# Antibody Fv binding to a Bacillota transcriptional regulator

The surface this Fv covers on its target, a transcriptional regulator from Bacillota, consists mostly of β-strands, bordered by loops and part of a helix. Aliphatic and aromatic side chains lie there among charged ones.

Target sequence: MHYLPAEERADVFAGYQRYTRDGGLHVFNVFVQKPFIAPPPENEPFAYPWHSGELLALYRDWLIRDSAEVVFDCNSSGVPHQHAMAKIAAQKVGG

Starting design: VH: QVQLRESGPGLVKPSQTLSLTCTVSGDSISPGDYAWNWIRQRPGRGLEWIGYIFYSGNTHYNPSLRSRIAISLETAKNQLSLRLSSVSAADTAIYYCARSPSFFFIIPDNDGLEFWGQGTLVTVSS VL: DIQMTQSPSSLSASVGDRVTITCRASHNVGIFLNWYQQKPGKAPKLLIYAADNLHSGVPSRFSGSGSRTDFTLTISSLQPEDFAAYYCQQSSNMTLTFGQGTRLEIK

Predicted structure:
Amino acid sequence: MHYLPAEERADVFAGYQRYTRDGGLHVFNVFVQKPFIAPPPENEPFAYPWHSGELLALYRDWLIRDSAEVVFDCNSSGVPHQHAMAKIAAQKVGG
Amino acid sequence: QVQLRESGPGLVKPSQTLSLTCTVSGDSISPGDYAWNWIRQRPGRGLEWIGYIFYSGNTHYNPSLRSRIAISLETAKNQLSLRLSSVSAADTAIYYCARSPSFFFIIPDNDGLEFWGQGTLVTVSS
Amino acid sequence: DIQMTQSPSSLSASVGDRVTITCRASHNVGIFLNWYQQKPGKAPKLLIYAADNLHSGVPSRFSGSGSRTDFTLTISSLQPEDFAAYYCQQSSNMTLTFGQGTRLEIK
Repeated sequence: MHYLPAEERADVFAGYQRYTRDGGLHVFNVFVQKPFIAPPPENEPFAYPWHSGELLALYRDWLIRDSAEVVFDCNSSGVPHQHAMAKIAAQKVGG
Repeated sequence: QVQLRESGPGLVKPSQTLSLTCTVSGDSISPGDYAWNWIRQRPGRGLEWIGYIFYSGNTHYNPSLRSRIAISLETAKNQLSLRLSSVSAADTAIYYCARSPSFFFIIPDNDGLEFWGQGTLVTVSS
Repeated sequence: DIQMTQSPSSLSASVGDRVTITCRASHNVGIFLNWYQQKPGKAPKLLIYAADNLHSGVPSRFSGSGSRTDFTLTISSLQPEDFAAYYCQQSSNMTLTFGQGTRLEIK
């Protein structure tokens, strides 16, 4: 996910979406780029950040069961830092 | 189908380092959408998450234990390991390894700790 | 840190009873809440994921509900094999937190 270049996202997610049965649930958490959040430590995924709204747009035709954007402190990798994260739970309509 | 099995010494002396290995069979530790977890359960107590590691080598730890934890992969042996330093009697527990979907991608059919090892008891005693 | 509090910590019930166990999060966890069953001497077993989805092979007498901070596990008609410990667990951030557990015993 964090290693997915922006130009490939539409095709990759269309594949995930096509192979999901009606009523299936997709849950994703992605780091989003914010001017007040420093780049993550070198030992964490950082190559291809997402922009706010990108994940939602991929699921515009699905039922959005939950969605949020959060900022939280992280020290689980051994280097104190913050993440901005977009979260989605989307359900394929048909069930 | 994936199976996990913990191994290591059953007895560790105080102040030493506890070292455990989880051997994965039926599937491989490879690039993908999984996190490889360690969880423990002290006698008569509930479950406590220790941390997880991705195939990339990135780790995330329980903040209360972080300073003493190191989780690593040995992908050539299809294994993950846990090291817990400076142990005391409070670290006596059953230790489990388990696989979950990656925090960043949840497979449509489940997002939980679906596959667990059988657990291994580690006693910290003089 | 997100804390997960289960209620009750233990209960006694008879076969055939309807049982309800609750889980409360200190912060909004959305629907990112799982339930596990653990029998003595065994590893935990996933029952419910994403608050209300039954894991494959789990009997339909188990159900989950709730969102945000308040969640419920229900067993509609208790069977002898259901006497076990039950744990909730949040997965809404990069860390995982279990509730303290609920022990379900034969009356």

Numbering runs sequentially along each chain rather than following an antibody scheme. All structures, gains, losses and neutral effects described here are computational estimates, not measurements.

## The heavy-chain loops and their light-chain neighbors

Step 1 is heavy-chain Phe105Ile in CDR-H3, where the phenylalanine rests against target Met1, Tyr16 and Phe28. The predicted effect on binding is neutral, so the starting sequence remains the working design. Isoleucine keeps only Phe28, but new contacts from elsewhere in the loop to target Gly24 and Phe46 may compensate.

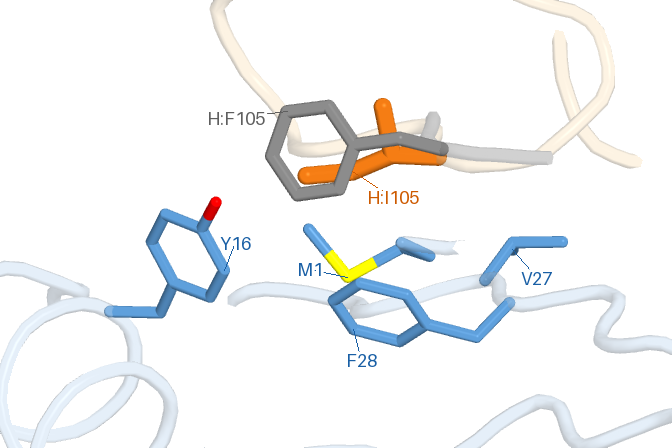
Heavy-chain Phe105Ile, with the old side chain gray, the new one orange, and target Met1, Tyr16, Val27 and Phe28 blue. Each close-up shows one of several predicted models, with close polar atoms joined by dashes; the text goes by what most predictions agree on, which may be fewer bonds.

Step 2 combines heavy-chain Thr59Val/Phe103Arg with light-chain Phe32Trp. Thr59 grazes target Ser76, Phe103 contacts target Asn29 and Met85 and has a backbone hydrogen bond to the former, and Phe32 lies against target Val27 and Lys87. The variant is expected to bind more loosely than the working design and is dropped. It cannot be placed reliably on the target, so contacts offer no explanation.

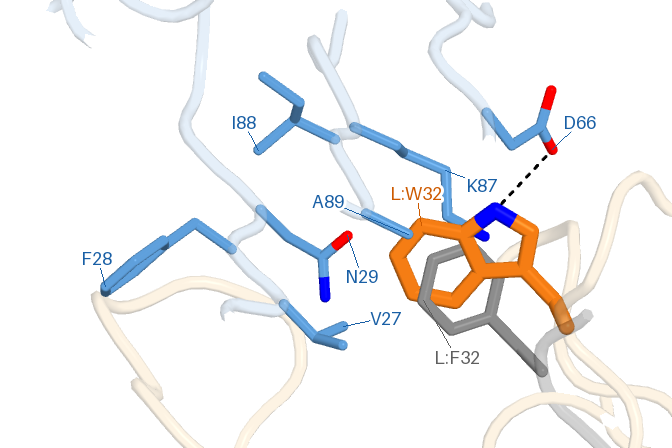
Light-chain Phe32Trp with target Val27, Asp66 and Lys87.

Step 3 joins heavy-chain Phe105Tyr to light-chain Ile31Trp/Phe32Ile in CDR-L1. Ile31 touches target Ala89, and both phenylalanines have the contacts given above. The combination is predicted to be detrimental and is set aside. Again no dependable pose emerges, and no single replacement can be blamed.

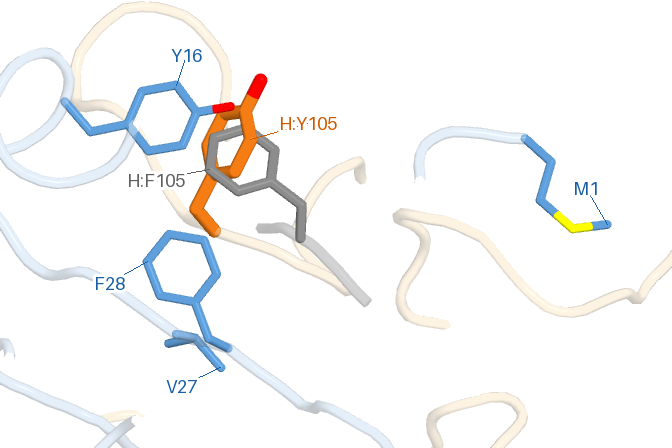
Heavy-chain Phe105Tyr with target Met1, Tyr16 and Phe28.

## CDR-H2 and CDR-L3

Step 4 is heavy-chain Tyr61Lys, at a CDR-H2 position without lasting target contact. By the model's reckoning, it binds about as well as the working design, which stays unchanged. Lysine finds no steady partner either, probably explaining the indifference.

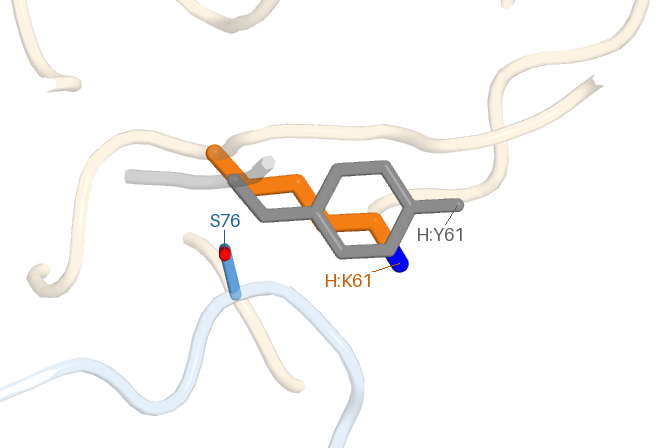
Heavy-chain Tyr61Lys with target Ser76.

Step 5, light-chain Ser92Gly, alters a CDR-L3 residue whose backbone hydrogen-bonds to target Lys87. The computed call is neutral, and serine stays. Glycine makes the same bond, which needs no side chain, suggesting that the hydroxyl contributes little.

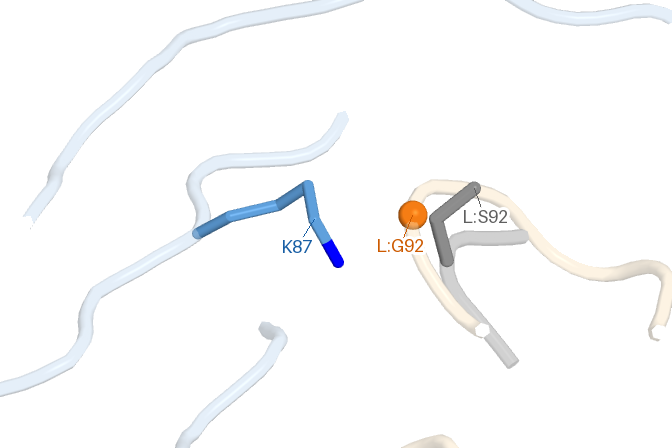
Light-chain Ser92Gly with target Lys87.

Step 6 brings together heavy-chain Ser56Asn/His60Tyr and light-chain Ser92Leu. Beforehand, Ser56 has no steady partner, His60 leans on target Ser76, and Ser92 bonds to target Lys87. Predicted binding is far tighter, and this variant becomes the working design.

The pose shifts: Asn56 meets target Pro45, Tyr60 meets target Cys74, and Leu92 settles on target Val70. Heavy-chain Tyr55, Phe103 and Asp111 gain contacts with target His2, Phe31 and Val27, respectively. Better coverage of nonpolar surface is a plausible cause, though the credit belongs to the replacements as a set.

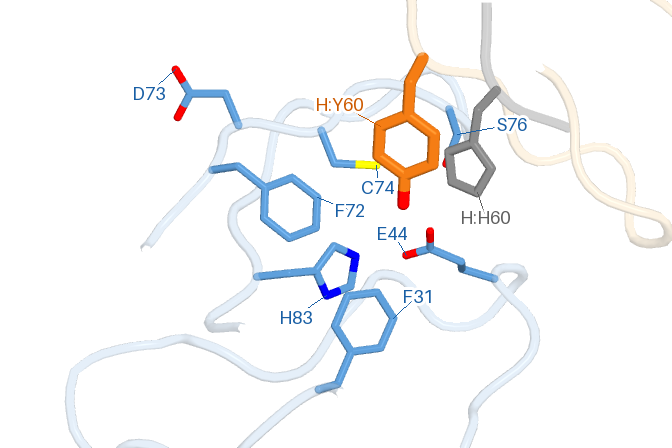
Heavy-chain His60Tyr with target Phe72, Cys74 and Ser76.

## Around target Val27 and Lys87

Step 7 is heavy-chain Asp111Phe in CDR-H3. In the working design, this aspartate touches target Val27 and forms a salt bridge with target Lys87. The replacement is predicted to harm binding and is not kept. Phenylalanine still reaches Val27 but cannot pair with the lysine's charge, the likely cost.

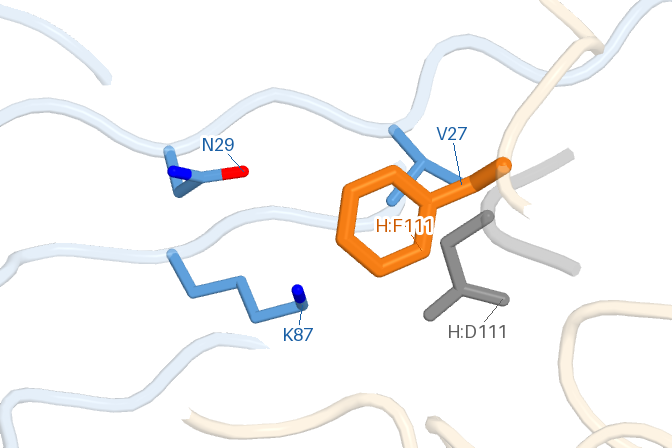
Heavy-chain Asp111Phe with target Val27, Asn29 and Lys87.

Step 8, heavy-chain Asp111Met, replaces the same salt-bridging residue with a flexible nonpolar one. The model rates it a far weaker binder, so aspartate stays. Methionine also keeps Val27 without the bridge, and heavy-chain Phe103 loses target Phe31. Added CDR-H3 packing on target Val27 and Phe28 apparently cannot make up the difference.

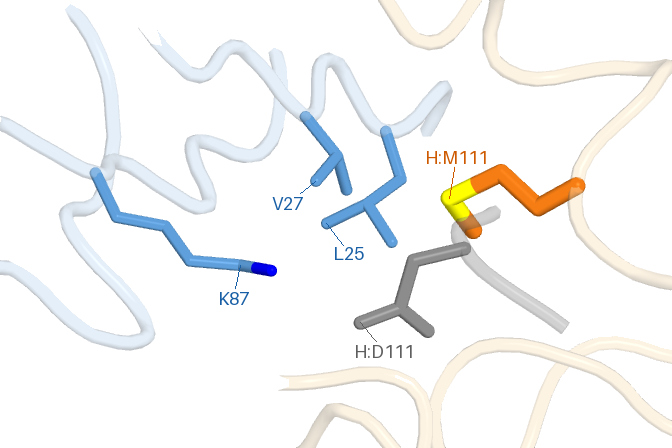
Heavy-chain Asp111Met with target Leu25, Val27 and Lys87.

Step 9 combines heavy-chain Tyr60His with light-chain Phe32Tyr/Asp52Trp. Tyr60 touches target Cys74, Asp52 pairs with target Arg65, and Phe32 now nestles among target Val27, Asp66, Lys87, Ile88 and Ala89. The computed effect is strongly unfavorable, and the set is discarded.

Histidine only brushes Cys74 and Ser76, while Tyr32 hydrogen-bonds to Asp66 but leaves Ile88 and Ala89. Tryptophan lies against Arg65 without pairing its charge, and the heavy-chain Asp111 bridge also disappears. Losing both salt bridges may contribute.

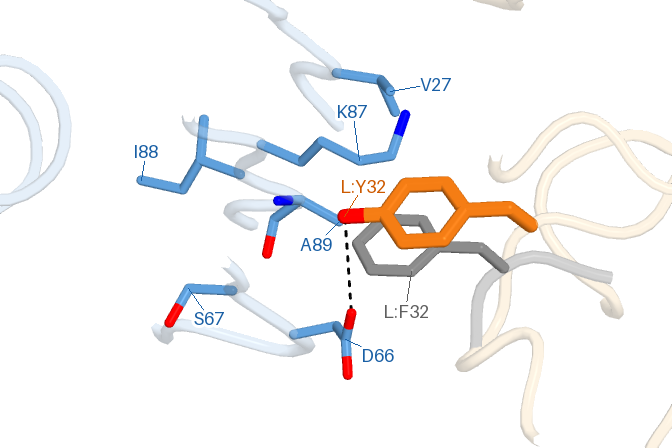
Light-chain Phe32Tyr with target Val27, Asp66 and Lys87.

Step 10 tests light-chain Phe32Tyr alone, amid those same target residues. Binding is expected to be looser, and phenylalanine stays. Tyrosine preserves the packing and adds hydrogen bonds to target Asp66 and Ala89. However, light-chain Ile31 loses its backbone bond to Asp66, and heavy-chain Phe103 loses target Phe31. The hydroxyl may displace an existing interaction while paying to shed its water.

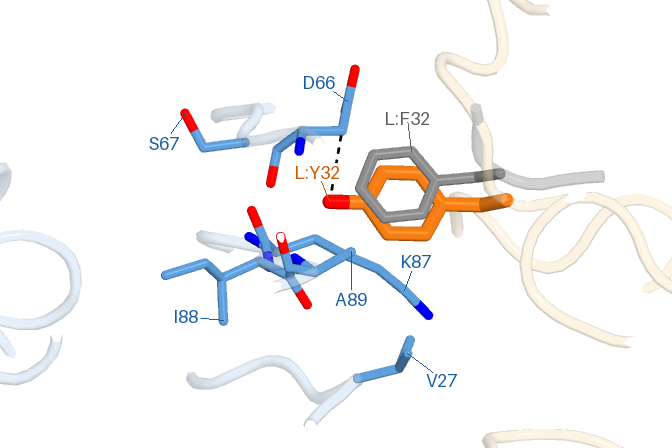
Light-chain Phe32Tyr with target Asp66, Ile88 and Ala89.

## The target helix and flanking surfaces

Step 11 is heavy-chain Ile106Phe, at a CDR-H3 residue touching Tyr16 in the target helix. It is predicted to be neutral and is not carried forward. The ring contacts target Phe13 and Phe28 instead, seemingly an even exchange of hydrophobic partners.

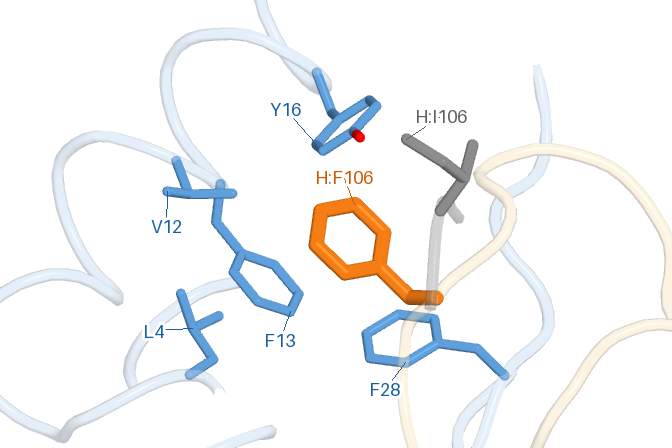
Heavy-chain Ile106Phe with target Phe13, Tyr16 and Phe28.

Step 12 pairs heavy-chain Tyr60Phe with light-chain Tyr49Ser/Asn53Asp. Tyr60 sits on target Cys74, framework Tyr49 covers target Leu25 and Val27, and Asn53 in CDR-L2 also touches Leu25. The variant is modelled as a weaker binder and is dropped. Phe60 keeps Cys74 and adds target Phe72, and Asp53 keeps Leu25, but Ser49 makes no steady contact. Uncovering this nonpolar patch and putting a charge beside it could explain the loss.

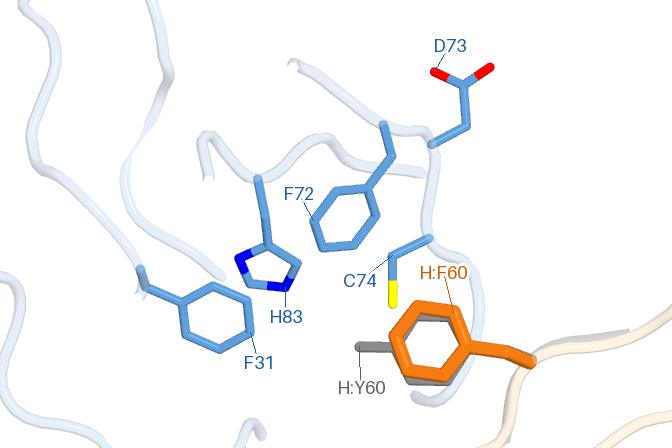
Heavy-chain Tyr60Phe with target Phe72 and Cys74.

## The strands beneath CDR-L1, CDR-L3 and CDR-H3

Step 13 is heavy-chain Asp111Glu with light-chain Phe32Ile/Ser91Tyr. All three original residues engage target Lys87, by salt bridge, packing and backbone hydrogen bond, respectively. The prediction is unfavorable, leaving the working design in place. In a shifted pose, Glu111 has no steady partner, and Ile32 and Tyr91 merely skim the target. Keeping a negative charge seems insufficient when the surrounding shapes change.

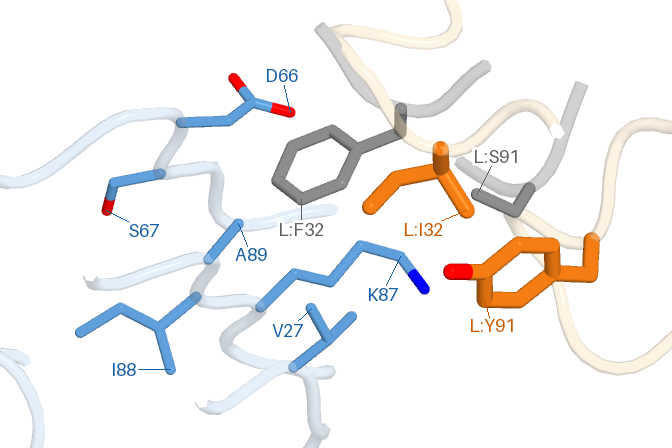
Light-chain Phe32Ile/Ser91Tyr with target Val27, Asp66 and Lys87.

Step 14 combines heavy-chain Pro108Ser with light-chain Ile31Val/Leu92Phe. Pro108 grazes target Leu25 through Phe28, Ile31 contacts target Arg65, Asp66 and Ala89, and Leu92 covers target Val70. Expected binding is on par with the working design, which is retained.

Ser108 forms a backbone hydrogen bond with target Val27, Phe92 adds target Ala68 and Lys87, and Val31 gives up Ala89. The heavy-chain Asp111 salt bridge is among the losses elsewhere, which the new contacts may offset.

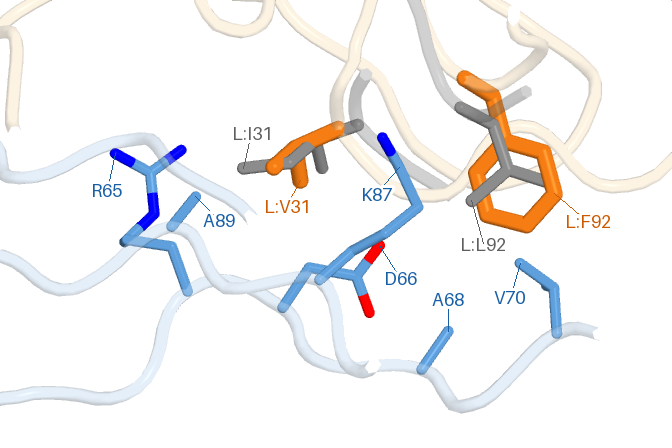
Light-chain Ile31Val/Leu92Phe with target Arg65, Asp66, Val70 and Lys87.

Step 15 is heavy-chain Phe103Met, replacing a CDR-H3 ring that rests on target Asn29 and Phe31. It is predicted to benefit binding and enters the working design. Methionine only lightly touches target Met1 and Asn29, and heavy-chain Tyr55 loses target His2, so the contacts do not explain the gain.

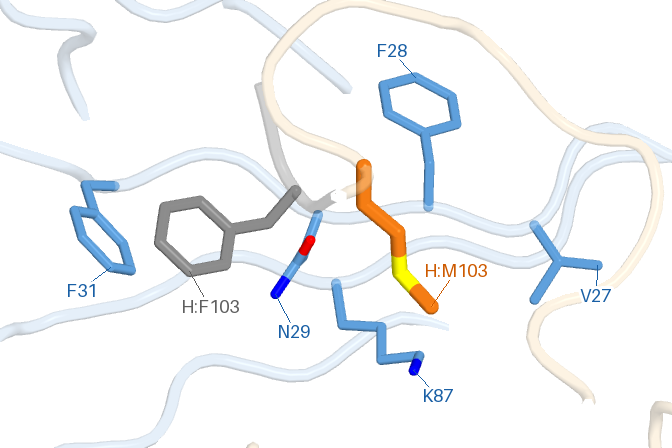
Heavy-chain Phe103Met with target Asn29 and Phe31.

## The whole interface

The best design carries heavy-chain Ser56Asn/His60Tyr/Phe103Met and light-chain Ser92Leu. It is predicted to bind far better than the start, with moderate confidence in the modelled interface.

Final design: VH: QVQLRESGPGLVKPSQTLSLTCTVSGDSISPGDYAWNWIRQRPGRGLEWIGYIFYNGNTYYNPSLRSRIAISLETAKNQLSLRLSSVSAADTAIYYCARSPSMFFIIPDNDGLEFWGQGTLVTVSS VL: DIQMTQSPSSLSASVGDRVTITCRASHNVGIFLNWYQQKPGKAPKLLIYAADNLHSGVPSRFSGSGSRTDFTLTISSLQPEDFAAYYCQQSLNMTLTFGQGTRLEIK

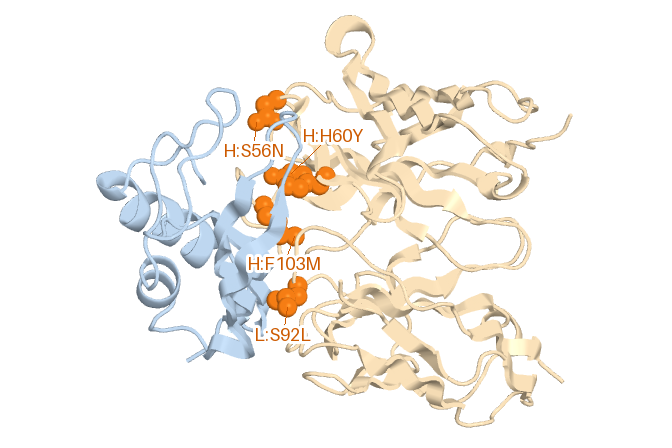
The final complex, with the target pale blue, the binder pale orange, and side chains that differ from the start as orange spheres.

The predictions favor nonpolar coverage of the target's strands, with acidic partners for its basic residues: heavy-chain Asp111 for target Lys87 and, on less direct evidence, light-chain Asp52 for target Arg65. Light-chain position 32 does best with phenylalanine, beside the backbone bonds from light-chain Ile31 to target Asp66 and light-chain Ser91 to target Lys87.

Around this center, the favored design places light-chain Tyr49 on target Leu25, light-chain Leu92 on target Val70, and heavy-chain Tyr60 on target Cys74, although support for each comes only from combined replacements. Heavy-chain position 103 prefers methionine to phenylalanine, while 105 and 106 tolerate the hydrophobic swaps tried.

The predictions argue against trading heavy-chain Asp111 for a hydrophobic residue, adding a hydroxyl to light-chain Phe32, or reshaping several partners of target Lys87 at once.